Side-chain changes in a nanobody directed at archaeal ribosomal protein eL20

The site on eL20, a protein of the archaeal large ribosomal subunit, posed a mixed chemical problem. It placed an exposed strand and a group of hydrophobic side chains beside an acidic loop, with basic residues nearby. No binding was measured, and every structure and effect described here is a computed prediction.

Target sequence: MLSIYRVSGKFRMGEFIQKFSIEVIAENEDKAKEYTYSILGSKHKVKRYHIWIQDIQKISPDEAEDPRVAFKYKLLTEGQIVQ

Starting nanobody: QVQLVESGGGSAQPGGSLRLSCAVSGSTGRISAMGWFRQAPGKQRELVARILTARSKINYADSVKGRFTISRDNGWNTVYLQSNSLKPEDSAVYYCNVDARPLGSGIKFEYWGQGTQVTVSS

Predicted structure:
């Protein structure tokens, strides 16, 4: 069962600490954390020990601020595409 | 480096007014929201007012509707809070908040000011 998670926290960006949030689709909170680590590592070249997750919140599609996440979630859960 | 500089805080009598300003400097990327939060001693930080840039939607806390007005300049460099009909329960530290999304990223960056004190005497 997939849910939308809003993951927020901070990470080291050079000599500065940057507060962030991201919305991810995941099966559970542990997977949402893993996806967050992967995305930050890929996009900002930051190691896990320099990422501090401070909050994880399950949100409804209506609460999502990222329209791509809301649209993808609808496709994965509410739209039925039979191949 | 992004800096948020709040001004306009201070003391007021009940029924009075204050205008808060927050100047945003530095490279934020694309701003997605601007707003004001407040925190009274022993309380959690709470939303006061927020503007979403995509649809210019404005949200107010129920406790300030009709009394407070949020606005911004055309360039999204300054956000304002006109605080009218002030009550003692409005006393708090008011924080400016700016959310932005760097180019090519689904990650939202949060920026916070240092806060400005608003005190409404009884």
């Amino acid at each position: 069962m997939l849910s939308i998670y809003r993951v927020s926290g901070k990470f080291r960006m050079g000599e500065f600490i940057q507060k962030f949030s991201i919305e991810v689709i995941a099966e559970n909170e542990d997977k949402a954390k893993e996806y967050t680590y992967s995305i930050l590592g890929s996009k900002h070249k930051v190691k896990r020990y320099h990422i501090w997750i401070q909050d994880i919140q399950k949100i409804s599609p209506d609460e999502a601020e990222d329209p791509r996440v809301a649209f993808k979630y609808k496709l994965l859960t509410e739209g039925q595409i039979v191949q | 480096q992004v800096q948020l500089v709040e001004s306009g805080g201070g003391s007021a009598q009940p029924g009075g007014s204050l205008r808060l300003s927050c100047a945003v400097s530095g490279s934020t990327g694309r701003i997605s929201a601007m707003g004001w939060f407040r925190q009274a001693p022993g309380k959690q930080r709470e939303l006061v007012a927020r503007i979403l840039t995509a649809r210019s939607k404005i949200n107010y806390a129920d406790s300030v509707k009709g009394r407070f007005t949020i606005s911004r300049d055309n360039g999204w460099n300054t956000v304002y809070l006109q605080s009218n009909s002030l009550k003692p329960e409005d006393s708090a530290v008011y924080y400016c908040n700016v959310d932005a999304r760097p180019l090519g990223s689904g990650i939202k960056f949060e920026y916070w000011g240092q806060g400005t004190q608003v005190t409404v005497s009884s």

Residues were numbered sequentially along each chain, without an antibody numbering scheme. The starting nanobody paired its CDR3 backbone with target Lys19 and Ser21. Each design was made from the current lead, initially this sequence, and compared with it.

K108Y + F109Y + Y111F was predicted to bind much worse. In CDR3, Lys108 had formed a salt bridge with target Glu65, Phe109 had packed against target Phe11, Met13, Gln18 and His44, and Tyr111 had rested on Gln18. The design could not be placed reliably. Losing the charge or adding a hydroxyl to a largely nonpolar contact may have contributed.

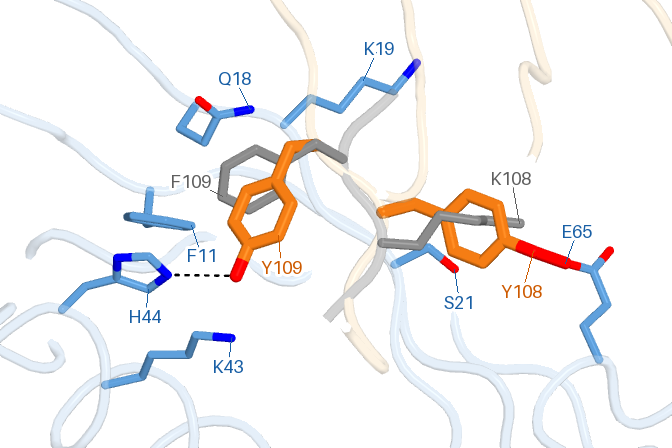
F109Y and K108Y near target Phe11, Ser21, His44 and Glu65, with old side chains gray, new ones orange and target residues blue. Each close-up shows one of several predicted models, with close polar atoms joined by dashes; some don't hold up in repeat predictions, and the text doesn't count them.

I107V left predicted binding essentially unchanged. Binder Ile107 had contacted target Phe20, Ile39, Leu40 and Lys43, whereas valine contacted Phe20, Ile22, Leu40 and His44. The smaller branched side chain apparently suited this hydrophobic patch equally well, and the lead was kept.

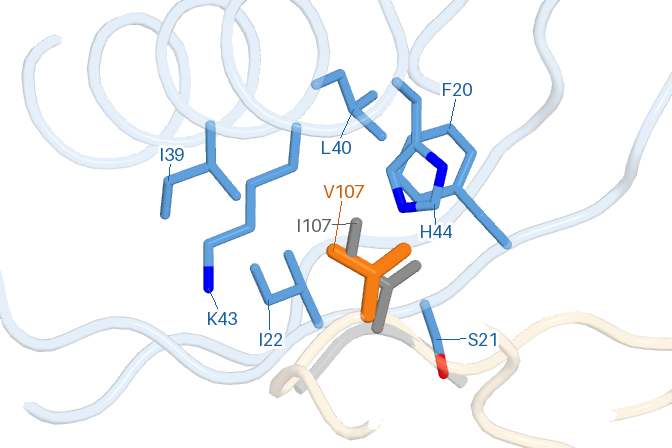
I107V among target Phe20, Ile22, Ile39 and Leu40.

S105R + F109L + E110T reduced predicted binding. Binder Ser105 had only grazed target Lys43 and Arg68, and Glu110 had paired with Lys19 through its backbone. No dependable binding geometry emerged. An arginine near basic residues and the loss of the ring at 109 were both plausible causes.

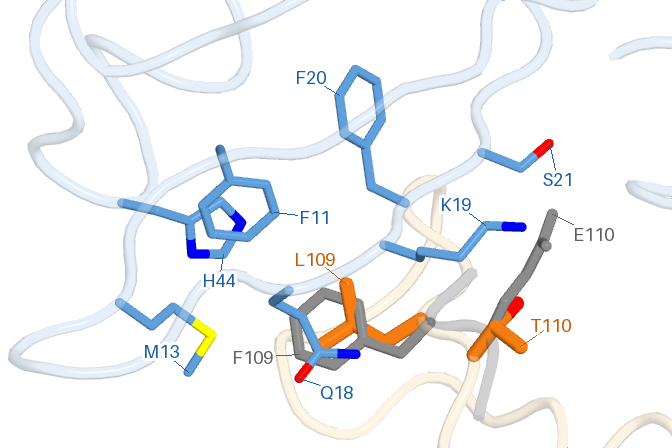
F109L and E110T near target Phe11, Met13, Gln18 and Lys19.

R101P + F109D was predicted to be strongly deleterious. Binder Arg101 had made marginal contact with target Glu65 and Asp66. The design had no trustworthy placement, but proline would restrict CDR3 and aspartate would bring a charge to target Phe11 and Met13.

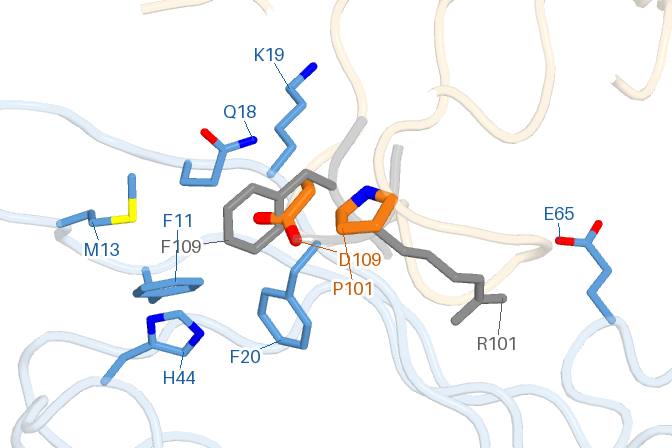
F109D and R101P, overlaid on the lead's pose, near target Phe11, Met13 and Glu65.

R101T + G104S was expected to hurt considerably, and its position on the target was uncertain. It removed a positive charge near the acidic loop and replaced binder Gly104, whose backbone had hydrogen-bonded to target Lys43. CDR3 may have needed the charge, the flexibility of glycine, or both.

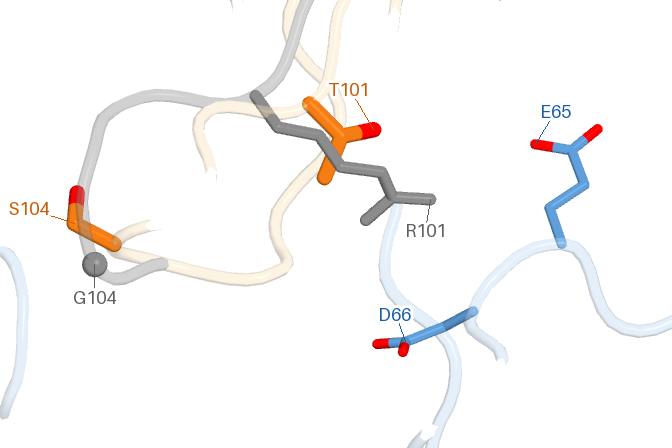
G104S and R101T with target Glu65 and Asp66.

R30P improved predicted binding and became the current lead. Neither residue at this CDR1 position touched the target consistently. Elsewhere, binder Leu103 gained packing on target Lys43, while Gly104 lost its hydrogen bond and Ile107 left target Phe20. These shifts did not clearly explain the gain, although proline may have stiffened CDR1 favorably.

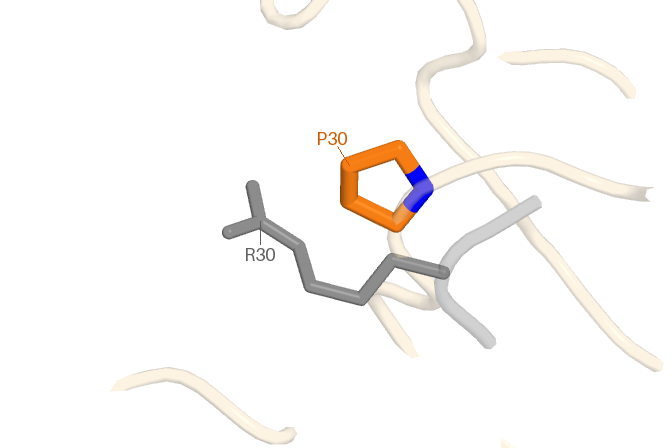
R30P, with no target residue close enough to be drawn.

A54G was predicted to be neutral and was not adopted. Neither alanine nor glycine at this CDR2 position made steady contact, so the methyl group probably contributed little.

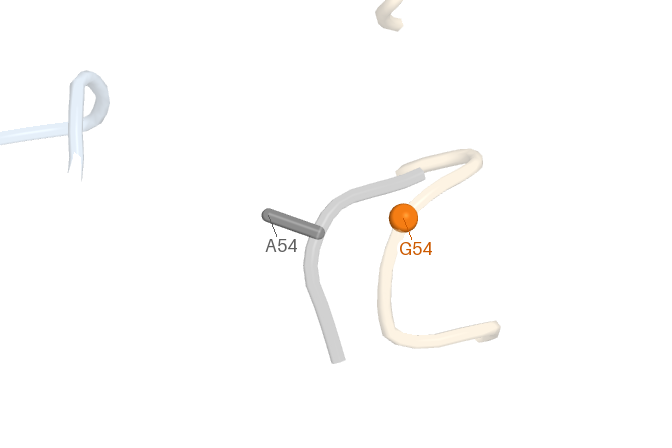
A54G, with no target residue within drawing range.

With K108A, predicted binding was reduced. Alanine kept the backbone hydrogen bond to target Ser21 but lost the lysine's packing there and its salt bridge with Glu65. Binder Ser32 and Ala33 moved onto Glu65, Arg50 approached the like-charged target Arg6, and Tyr111 left Gln18. The new contacts apparently did not make up for those lost.

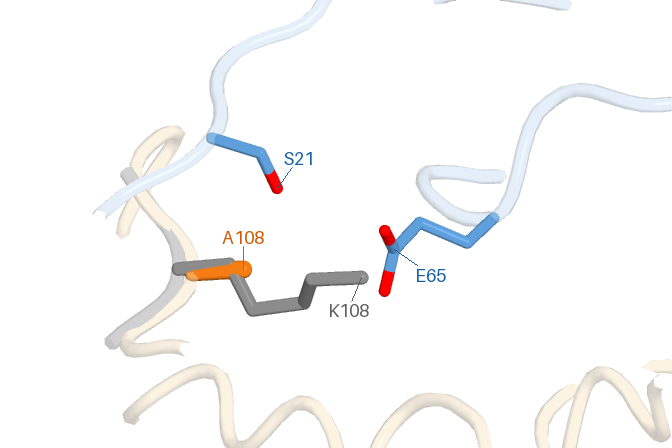
K108A beside target Ser21 and Glu65.

D99L + G106R + I107V was predicted to be very harmful. In CDR3, Asp99 had lain near the like-charged target Glu65, Gly106 had brushed Ser21, Ile22 and Asp66, and Ile107 had packed on Ile22, Ile39, Leu40 and Lys43. Valine had been tolerated earlier, but with no reliable model of this complex the loss could not be assigned.

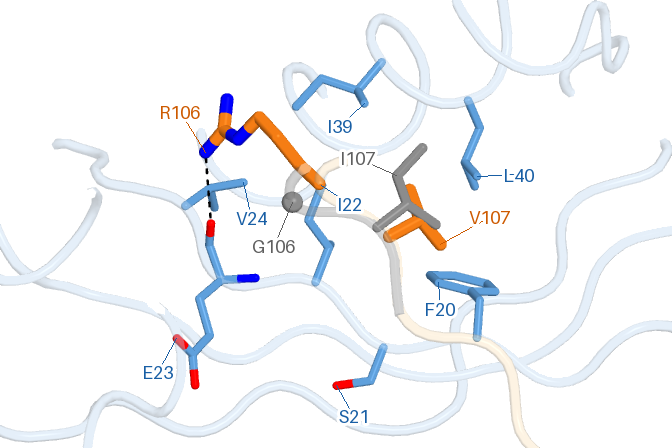
I107V and G106R near target Ile22, Glu23, Ile39 and Leu40.

Y111Q was predicted to bind far worse. Glutamine replaced the tyrosine's packing on target Gln18 with a hydrogen bond, and binder Leu103 lost contact with target Lys43. An exposed hydrogen bond competes with water and may have been a poor substitute for the ring, which could also have supported the base of CDR3.

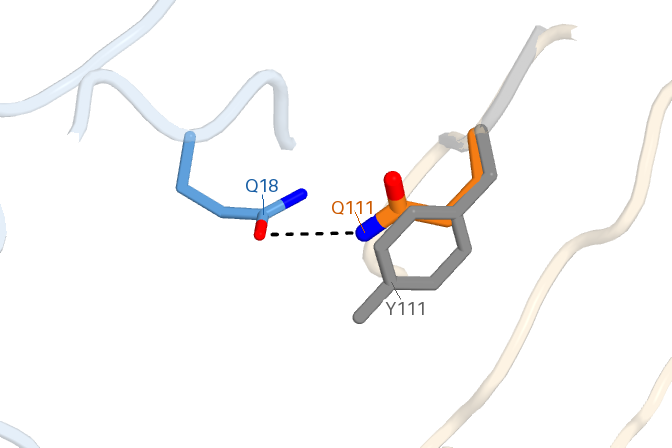
Y111Q next to target Gln18.

I107V + K108A + F109Y sharply reduced predicted binding and gave no credible arrangement on the target. It altered the adjacent binder residues that had covered the hydrophobic patch, bridged to Glu65 and packed on Phe11. K108A had already been unfavorable alone, and the hydroxyl at 109 may have added to the cost.

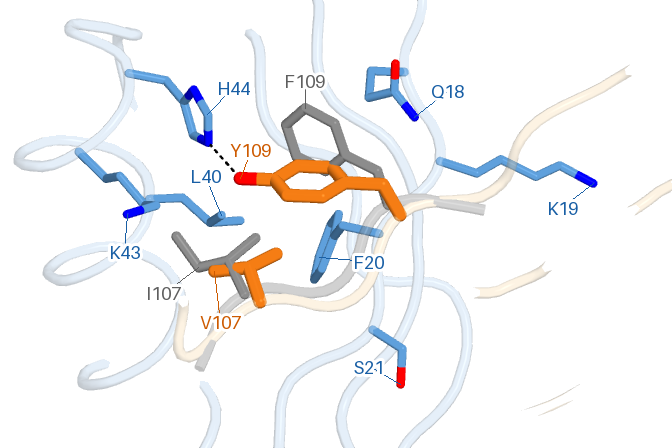
F109Y and I107V near target Gln18, Phe20, Leu40 and His44.

F109S was expected to hurt severely. Serine was too small and polar to replace the ring's packing on target Phe11, Met13, Gln18 and His44, and the complex could no longer be modelled with confidence. This single change suggested that binder Phe109 was an anchor, consistent with the losses in every other design that replaced it.

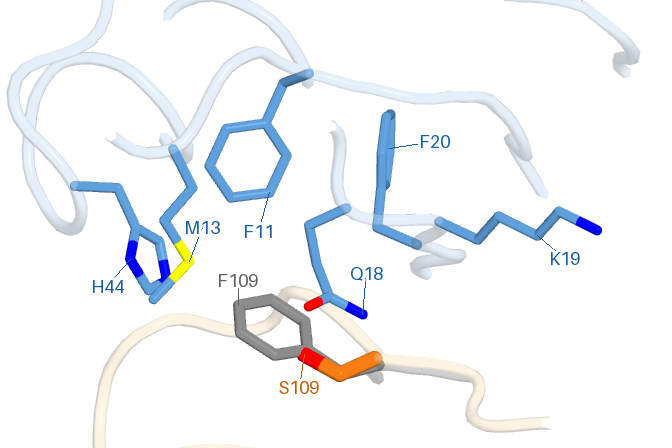
F109S, overlaid on the lead's pose, near target Phe11, Met13, Gln18 and His44.

G106R + K108A was predicted to bind better and became the current lead. Binder Arg106 packed on target Ile39, which glycine had not reached, and Ala108 kept the backbone bond to Ser21. Binder Ala33 and Leu52 gained contact with target Glu65, while Ile107 left Ile22 and Lys43. Because K108A alone had been harmful in the same lead, the gain probably depended on Arg106, whose long aliphatic stem could cover nonpolar surface. The earlier loss with D99L + G106R + I107V showed that its value depended on context.

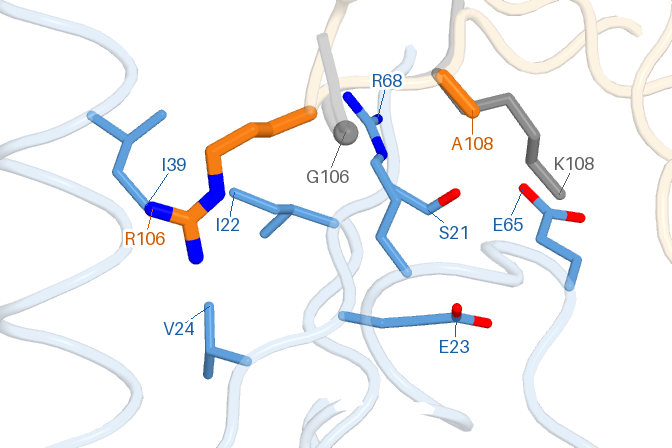
K108A and G106R near target Ser21, Glu23, Ile39 and Glu65.

S32A + D99L + L103P was predicted to be beneficial and took over as the current lead. Binder Asp99, which by now formed a salt bridge with target Arg6 but still lay against Glu65, gave way to a leucine packed on Ser21. Ala32 kept the serine's contact with Glu65, and neither residue at 103 touched the target steadily. Binder Arg106 gained a hydrogen bond to the Glu23 backbone, Ile107 exchanged target Phe20 for Phe11, and Arg50 lost its salt bridge with Glu65. Relief of acid-acid repulsion or a stiffer CDR3 may have helped, but no change was isolated.

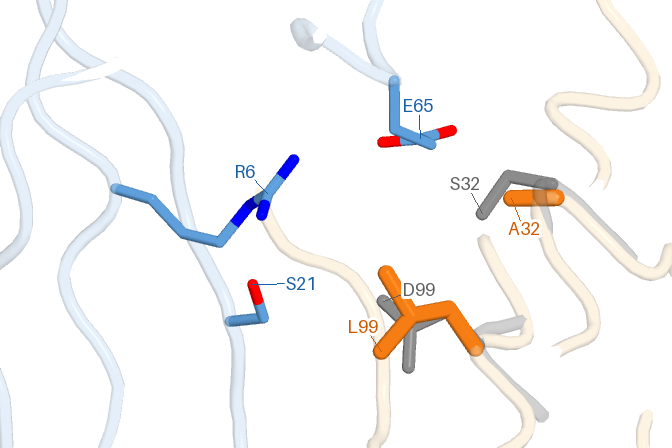
D99L and S32A with target Arg6, Ser21 and Glu65.

A54G + K57I was predicted to be harmless but brought no gain, so the lead stood. In CDR2, glycine lost the contact that Ala54 now made with target Pro67, and isoleucine gave up the salt bridge between Lys57 and target Asp62. These contacts were probably peripheral, or were offset by new packing of binder Leu99 on Glu65.

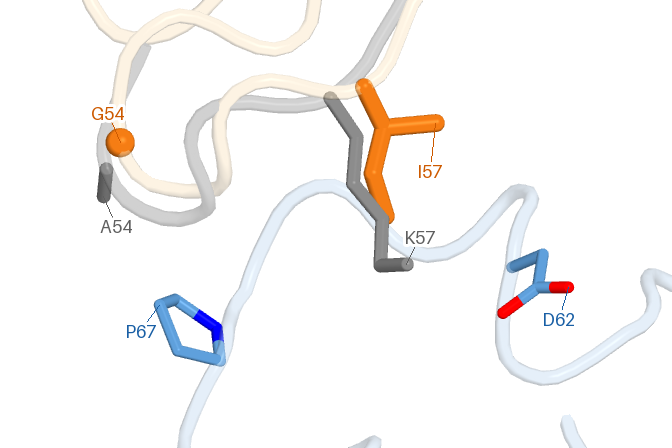
A54G and K57I with target Asp62 and Pro67.

L52P greatly reduced predicted binding. Binder Leu52 had packed on target Glu63 and Glu65, whereas proline made no lasting contact. Binder Arg55 also lost its hydrogen bonds to the backbone of target Pro61 and Ala64, and Ala32 left Glu65. Proline probably distorted CDR2 as well as removing a packing surface.

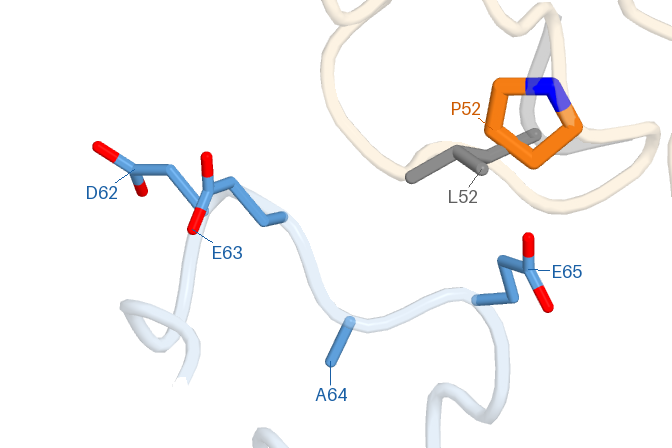
L52P beside target Asp62, Glu63, Ala64 and Glu65.

The best design overall carried R30P + S32A + D99L + L103P + G106R + K108A. It was predicted to bind far better than the start, with a confidently modelled interface.

Final nanobody: QVQLVESGGGSAQPGGSLRLSCAVSGSTGPIAAMGWFRQAPGKQRELVARILTARSKINYADSVKGRFTISRDNGWNTVYLQSNSLKPEDSAVYYCNVLARPPGSRIAFEYWGQGTQVTVSS

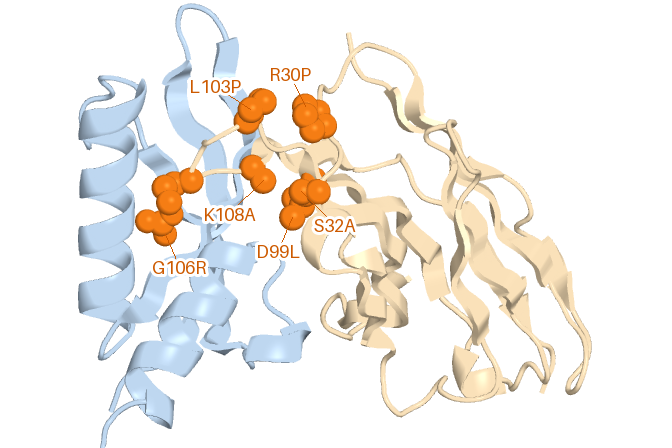
The final complex, with the target pale blue, the binder pale orange and side chains that differ from the start as orange spheres.

The predictions favored a CDR3 that paired with target Ser21 and Lys19 through the backbone of residues 108 and 110 and covered the neighboring hydrophobic surface. This called for phenylalanine at 109 against target Phe11 and Met13, and a branched aliphatic residue at 107 against Ile22 and Leu40. Tyrosine was preferred to glutamine at 111, and alanine at 108 was favored only alongside arginine at 106.

At the acidic loop, the preferred binder packed Leu52 on target Glu63 and Glu65, hydrogen-bonded Arg55 to the target backbone, and paired Arg101 with Glu65 and Asp66. It also carried leucine in place of aspartate at 99, as part of a combined change. Proline was favored at 30 and accommodated at 103, both away from direct contact, and positions 54 and 57 appeared permissive. The predictions argued against small or polar residues at 109, loss of the ring at 111, and proline at 52.